# Reshaping an antibody against a bacterial helix-turn-helix protein

The starting design is an antibody Fv that sits against the helices and neighboring loops of a bacterial HTH cro/C1-type domain-containing protein. All structures and changes in binding described here are computed, and none is measured.

Target: MLHTEKKSEKVAVCFQVPADKLEDIKRIVACLGGQETDSSTEDWRDSFPERHPGIVLRGLRTRDNLTQSLLAKRTGMLQSHISEMEHGSRPIGKTIAKKFAQVFNTDYKIFL

Starting design: VH: DVQLQESGPSLVKPSQTLSLTCSVTGDASSIQVLSWIRKFPGNRLEYMGYVNNFGESNYNPSLKSRISITRDTSKNQYYLDLNSVTTEDTATYYCANDRLNYWGQGTLVTVSA VL: DIVLTQSPATLSVTPGNSVSLSCRASQSVSRYLHWYQQKSHESPRLLIKYASTLESGIPSRFRGRGRGTRFRLSINSVETEDFGMYFCQQGHTEIETFGGGTKLEIK

Numbering runs sequentially along each chain, not by an antibody convention. Residues marked heavy or light belong to the binder, and all others to the target.

Target Lys73 forms a salt bridge with light Glu96, while Arg74 pairs with heavy Asp98 and Lys99 with heavy Glu56. Heavy Val33 and Tyr50 lie against Lys73, and heavy Tyr47 hydrogen-bonds to it. To one side, heavy Arg99 and light Tyr50 reach the target loop around Asn65.

Each candidate is compared with the reference, the best design so far.

## Heavy p.Tyr50Asp, p.Asn52Tyr and p.Phe54Pro

Predicted affinity falls sharply, and no reliable pose emerges. In CDR-H2 of the reference, heavy Tyr50 rests on target Lys73, heavy Asn52 hydrogen-bonds to that lysine's backbone, and heavy Phe54 covers Thr75, Lys99 and Gln102. Losing two rings and enlarging the residue between them plausibly spoils the fit.

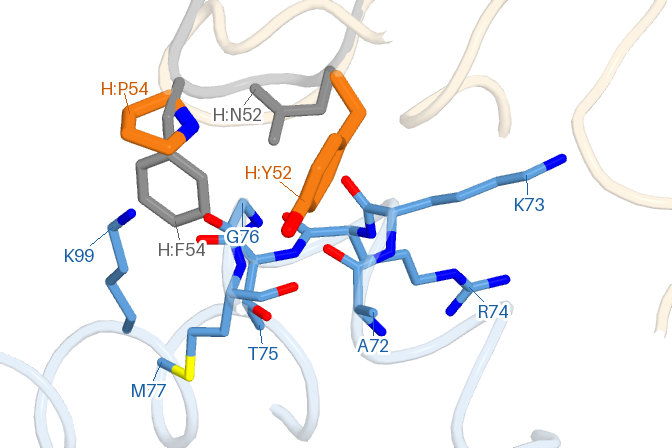
Heavy p.Asn52Tyr and p.Phe54Pro overlaid on the earlier pose near Lys73, Arg74 and Lys99, with old side chains gray, new ones orange and target residues blue. Dashes in these pictures mark polar contacts in a single prediction; the discussion ignores those that don't recur across predictions.

## Heavy p.Asn52Lys with light p.Tyr50Thr and p.Glu94Leu

This candidate underperforms badly in silico and cannot be placed with confidence. Heavy Lys52 would bring positive charge beside target Lys73 and Arg74, and light Thr50 may be too short to reach Asn65. Light Glu94 hydrogen-bonds through its backbone, so the effect of leucine there is less clear.

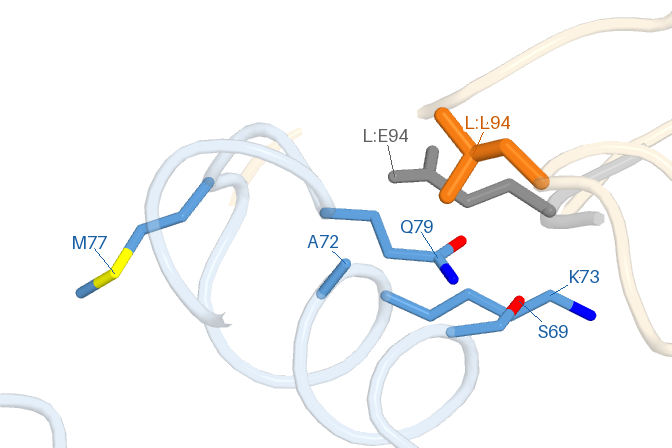
Light p.Glu94Leu overlaid on the earlier pose near Ser69, Ala72 and Lys73.

## Light p.Tyr32Glu

The candidate is expected to be a stronger binder and becomes the reference. Both side chains at this CDR-L1 position lie against target Thr67, so the contacts do not explain the gain. An acid may simply suit this polar, lysine- and arginine-bearing face.

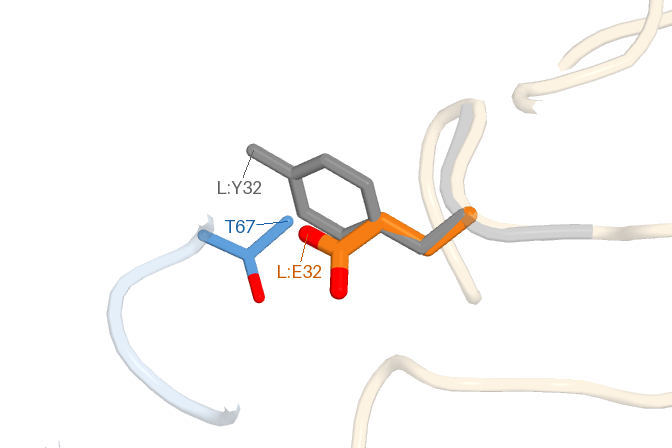
Light p.Tyr32Glu beside target Thr67.

## Heavy p.Gln32Asn, p.Phe54Tyr and p.Arg99Leu

These replacements are predicted to destabilize the complex severely, leaving the pose uncertain. Leucine cannot reproduce heavy Arg99's hydrogen bonds to the backbone of target Asp64 and Asn65. Heavy Gln32, which rests on Arg74, is shortened too, and heavy Phe54 gains a hydroxyl, so no single cause stands out.

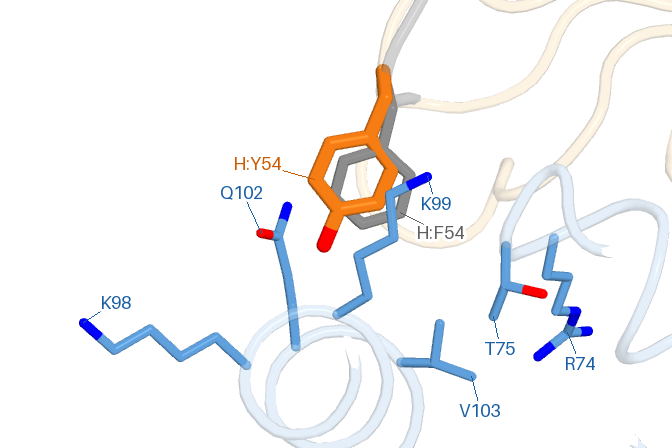
Heavy p.Phe54Tyr overlaid on the earlier pose near Thr75, Lys99 and Gln102.

## Light p.His92Leu

Predicted affinity drops steeply, with no dependable pose. Light His92 only grazes target Ser69 and Gln79, so lost contacts hardly account for this. The histidine may support the shape of CDR-L3, or leucine may be poorly suited to such polar neighbors.

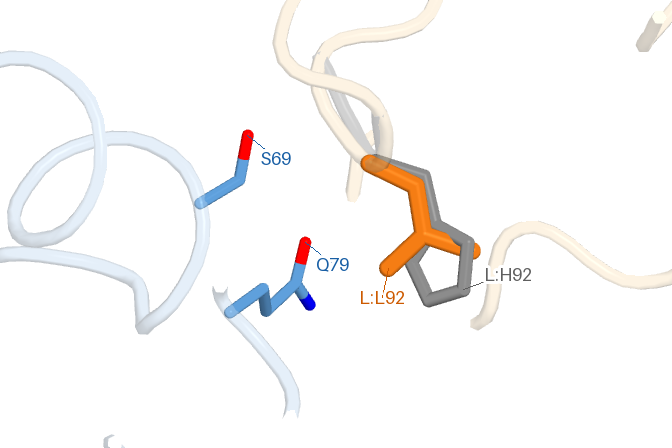
Light p.His92Leu overlaid on the earlier pose near Ser69 and Gln79.

## Heavy p.Asp98Glu and p.Arg99Tyr with light p.Gly91Ser

Predicted affinity is essentially unchanged, and the reference stays. Heavy Glu98 keeps the salt bridge to target Arg74. Heavy Tyr99 hydrogen-bonds to Arg74 in place of a like-charge encounter, but gives up the bonds to Asp64 and Asn65. Light Ser91 gains a backbone bond to Ser69, while heavy Phe54 leaves Thr75. Gains and losses may cancel.

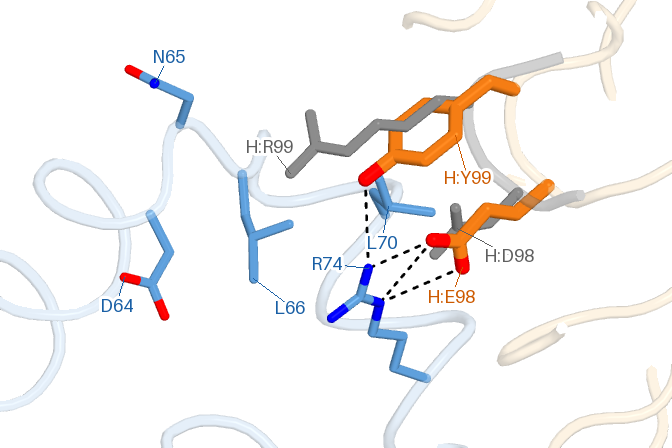
Heavy p.Arg99Tyr and p.Asp98Glu near Asn65, Leu70 and Arg74.

## Heavy p.Ser57Ala

The candidate performs about as well as the reference in silico and is not retained. Neither side chain makes lasting contact with the target, so this CDR-H2 hydroxyl seems dispensable.

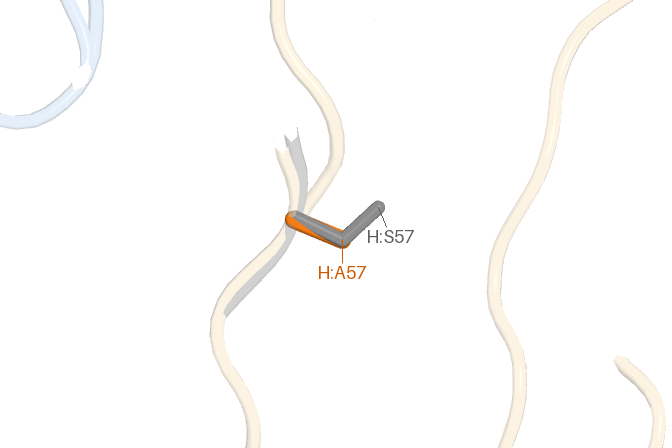
Heavy p.Ser57Ala, with no target residue close enough to draw.

## Heavy p.Gln32Gly and p.Phe54Tyr with light p.Glu96Asp

A much weaker binder is expected. Light Asp96 preserves the bridge to target Lys73, and heavy Tyr54 hydrogen-bonds to Gln102 but no longer covers Thr75. Glycine removes heavy Gln32's contact with Arg74. Heavy Arg99 also leaves Leu70, and light Glu94 stops resting on Lys73, suggesting a generally looser fit.

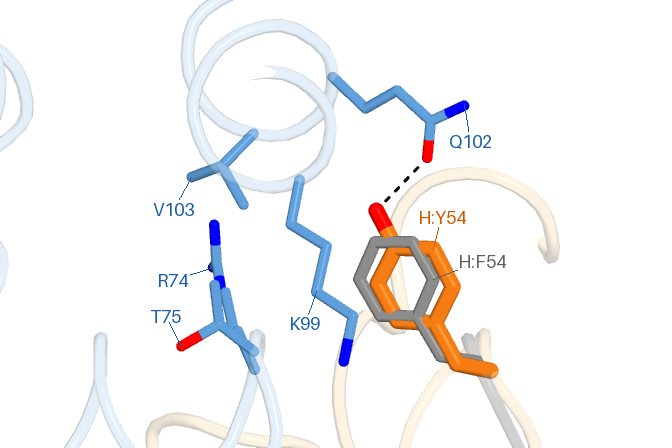
Heavy p.Phe54Tyr near Thr75, Lys99 and Gln102.

## Heavy p.Gln32Gly, p.Phe54Tyr and p.Arg99Gln

The complex is predicted to be far less stable, and its arrangement is unresolved. Glycine again removes a side chain that rests on target Arg74, and glutamine may lack heavy Arg99's reach toward Asp64 and Asn65. The part played by heavy Tyr54 cannot be separated from these.

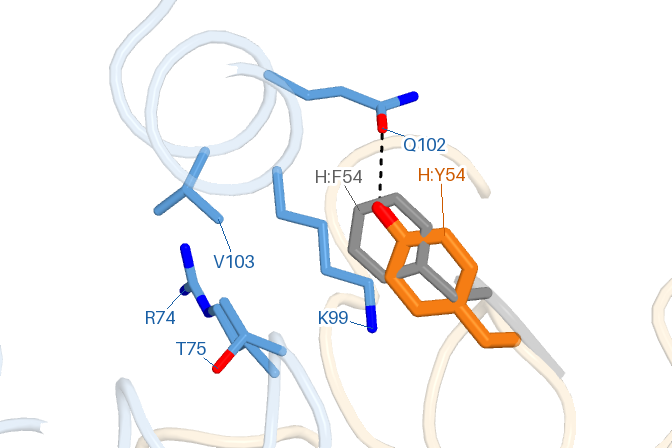
Heavy p.Phe54Tyr near Arg74, Lys99 and Gln102.

## Heavy p.Gln32Asn and p.Phe54Tyr with light p.His92Leu

This combination underperforms by a wide margin in silico and adopts a different pose. Heavy Asn32 hydrogen-bonds to target Lys99 and the Arg74 backbone, heavy Tyr54 moves onto Met77 and Leu78, and light Leu92 brushes Asn65 and Leu70. New bonds in a displaced pose need not compensate for the old interface.

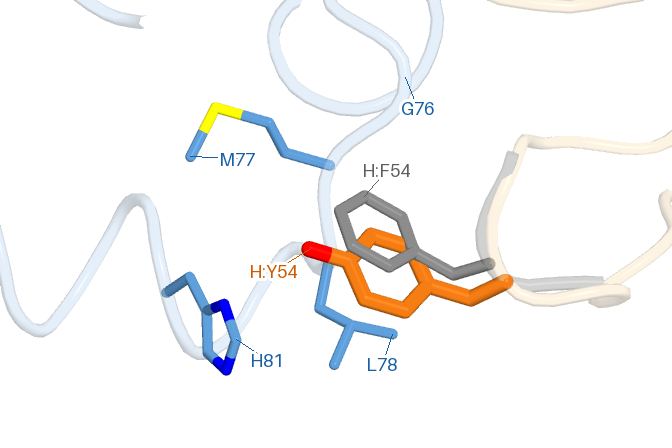
Heavy p.Phe54Tyr near Met77 and Leu78, with the old binder overlaid on the new pose.

## Heavy p.Gln32Asp, p.Glu56Gln and p.Arg99Gln

Predicted affinity falls a long way. Heavy Asp32 adds a salt bridge to target Arg74, but heavy Gln56 reduces the Lys99 bridge to a hydrogen bond. Heavy Gln99 loses the loop backbone bonds and only skims Leu70. These losses apparently outweigh the new charge pair.

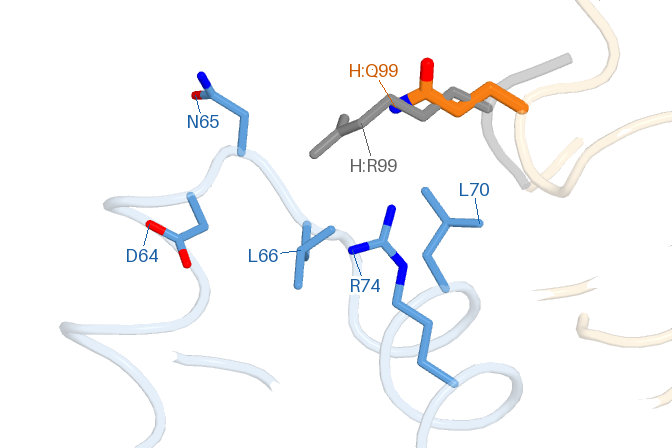
Heavy p.Arg99Gln near Asp64, Asn65 and Leu70.

## Heavy p.Asp98Glu with light p.Gly91Ser and p.Glu96Asp

The candidate outperforms the reference in silico, and all three replacements carry forward. The altered acids keep their bridges to target Arg74 and Lys73, while light Ser91 stays marginal beside Ser69. Elsewhere, heavy Phe54 gains contact with Arg74 and light Glu32 hydrogen-bonds to Thr67, although heavy Arg99 releases Asp64 and light Glu94 draws back from Lys73. The benefit may come from a subtle reseating.

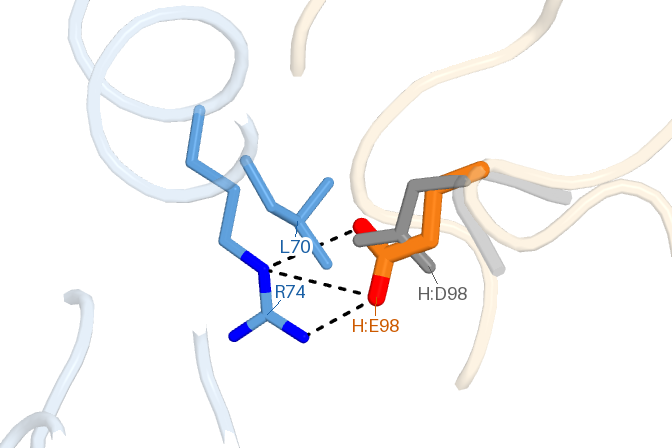
Heavy p.Asp98Glu beside Leu70 and Arg74.

## Heavy p.Asn52Asp, p.Glu56Tyr and p.Arg99Lys

A large loss of affinity is predicted, with no trustworthy pose. Tyrosine cannot maintain heavy Glu56's salt bridge to target Lys99. Heavy Asn52 hydrogen-bonds to the backbone of Lys73 and Arg74, and aspartate lacks its amide donor. Lysine keeps heavy Arg99's charge but may miss Asn65.

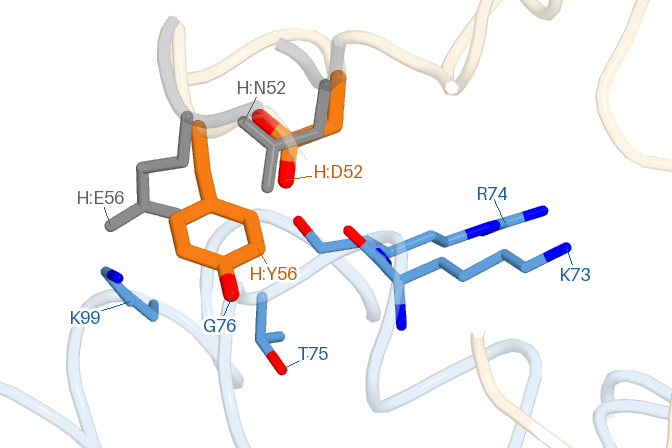
Heavy p.Asn52Asp and p.Glu56Tyr overlaid on the earlier pose near Lys73, Arg74 and Lys99.

## Heavy p.Arg99Phe

This candidate is expected to bind more weakly. The ring keeps contact with target Leu70 and removes a positive charge near Arg74, but forfeits the bond to Asn65. Heavy Phe54 leaves Thr75, and backbone bonding to Ser69 shifts from light His92 to light Ser91 and Thr93. Relieving repulsion seems insufficient in this setting.

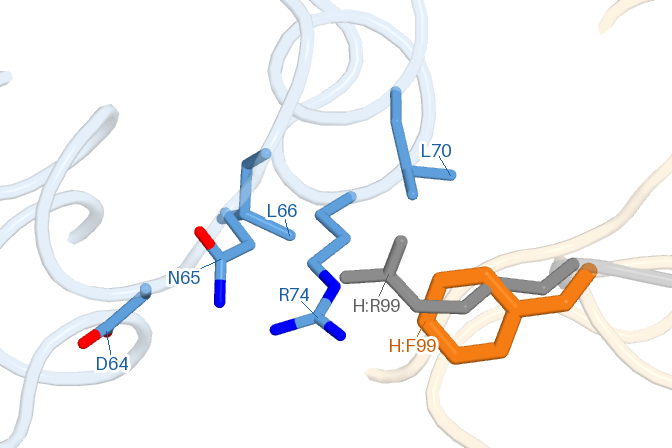
Heavy p.Arg99Phe near Asn65, Leu70 and Arg74.

## Heavy p.Glu98Asp and p.Arg99Phe with light p.Glu94Ala

Predicted affinity rises, making this the new reference. Heavy Phe99 now lies against target Leu66 as well as Leu70, a good hydrophobic match, and the restored heavy Asp98 still bridges to Arg74. Heavy Gln32 and Phe54 both reach Val103. Light Ala94, like the glutamate before it, makes only glancing contact. Since heavy Phe99 alone underperforms, one or both companion replacements probably help it fit.

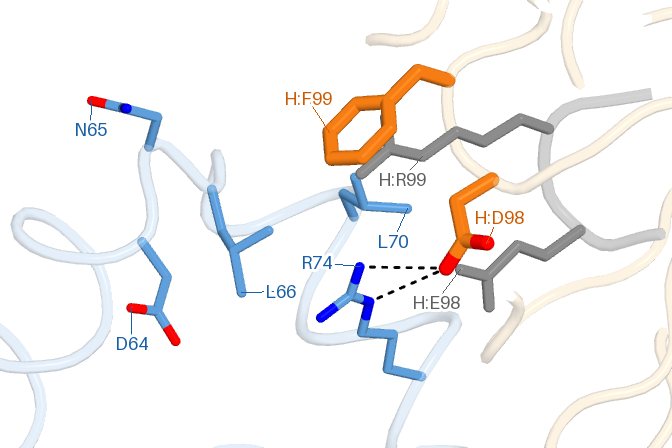
Heavy p.Arg99Phe and p.Glu98Asp near Leu66, Leu70 and Arg74.

## Light p.Tyr50Asn

Predicted affinity holds level, so the tyrosine stays. The smaller asparagine only brushes target Thr67, where the ring had rested, suggesting that this CDR-L2 contact contributes little.

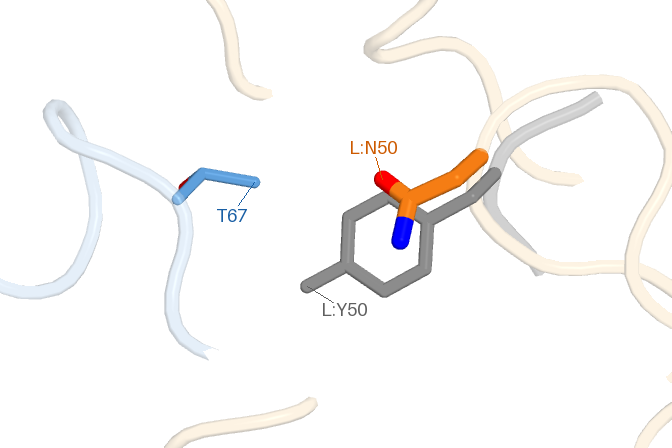
Light p.Tyr50Asn beside target Thr67.

## Heavy p.Tyr50Phe with light p.Thr93Ile and p.Asp96Gly

Together these are predicted to destabilize the complex. Heavy Phe50 still rests on target Lys73 and light position 93 remains peripheral, but light Gly96 abandons the salt bridge to that lysine. This is the likeliest cause, though it is not isolated. Light Ala94 gains a backbone bond to Lys73, while heavy Phe54 loses Val103.

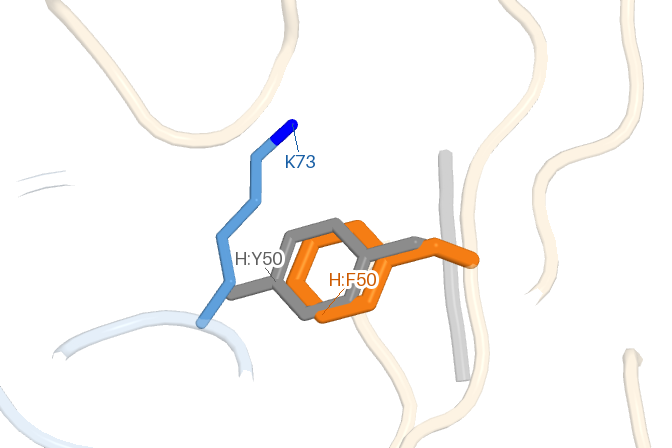
Heavy p.Tyr50Phe beside target Lys73.

## Light p.Ser91His

The candidate underperforms in silico. Serine only grazes target Ser69, whereas histidine presses against Leu70 and Lys73, and light Tyr50 regains its bond to Asn65. The added contacts do not explain the loss, though the ring may crowd a site better suited to a small residue.

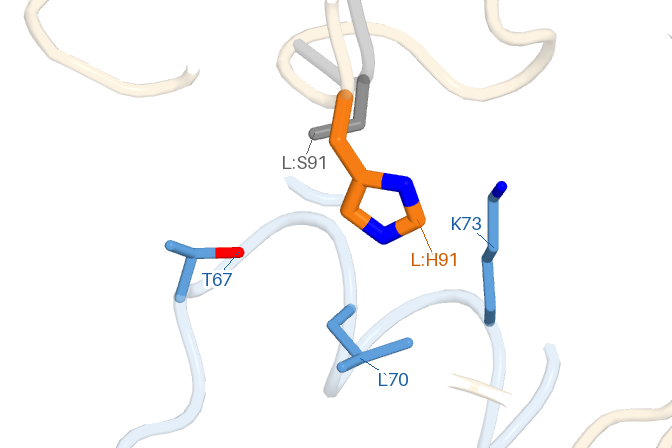
Light p.Ser91His near Thr67, Leu70 and Lys73.

## The resulting design and what the target wants

The best design carries heavy p.Arg99Phe and light p.Tyr32Glu, p.Gly91Ser, p.Glu94Ala and p.Glu96Asp. It is expected to be a much stronger binder than the start, and its modelled interface is confident.

Final design: VH: DVQLQESGPSLVKPSQTLSLTCSVTGDASSIQVLSWIRKFPGNRLEYMGYVNNFGESNYNPSLKSRISITRDTSKNQYYLDLNSVTTEDTATYYCANDFLNYWGQGTLVTVSA VL: DIVLTQSPATLSVTPGNSVSLSCRASQSVSRELHWYQQKSHESPRLLIKYASTLESGIPSRFRGRGRGTRFRLSINSVETEDFGMYFCQQSHTAIDTFGGGTKLEIK

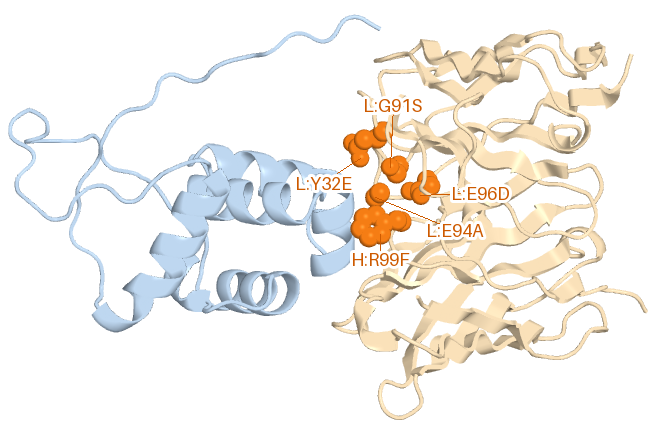
The whole final complex, with the target pale blue, the binder pale orange and side chains that differ from the start as orange spheres.

The predictions favor an acid facing each of the target's basic side chains: light 96 for Lys73, heavy 98 for Arg74 and heavy 56 for Lys99. Aspartate and glutamate both maintain the first two bridges. Glutamate is also favored at light 32, where it ends up hydrogen-bonding to Thr67 and Ser69.

Around these charges, the favored design keeps heavy Val33 and Tyr50 against Lys73, the heavy Asn52 amide on the target backbone, and heavy Gln32 and Phe54 spanning Arg74 to Val103. Replacements at heavy 32, 52, 54 and 56 fare poorly, although only ever tested in combinations. Phenylalanine at heavy 99 suits Leu66 and Leu70, but is favored only alongside heavy Asp98 and light Ala94.

Heavy 57 and light 50 tolerate the smaller residues tried. The predictions argue against leucine at light 92, bulky histidine at light 91, and combinations that strip the acid from Lys73 or Lys99.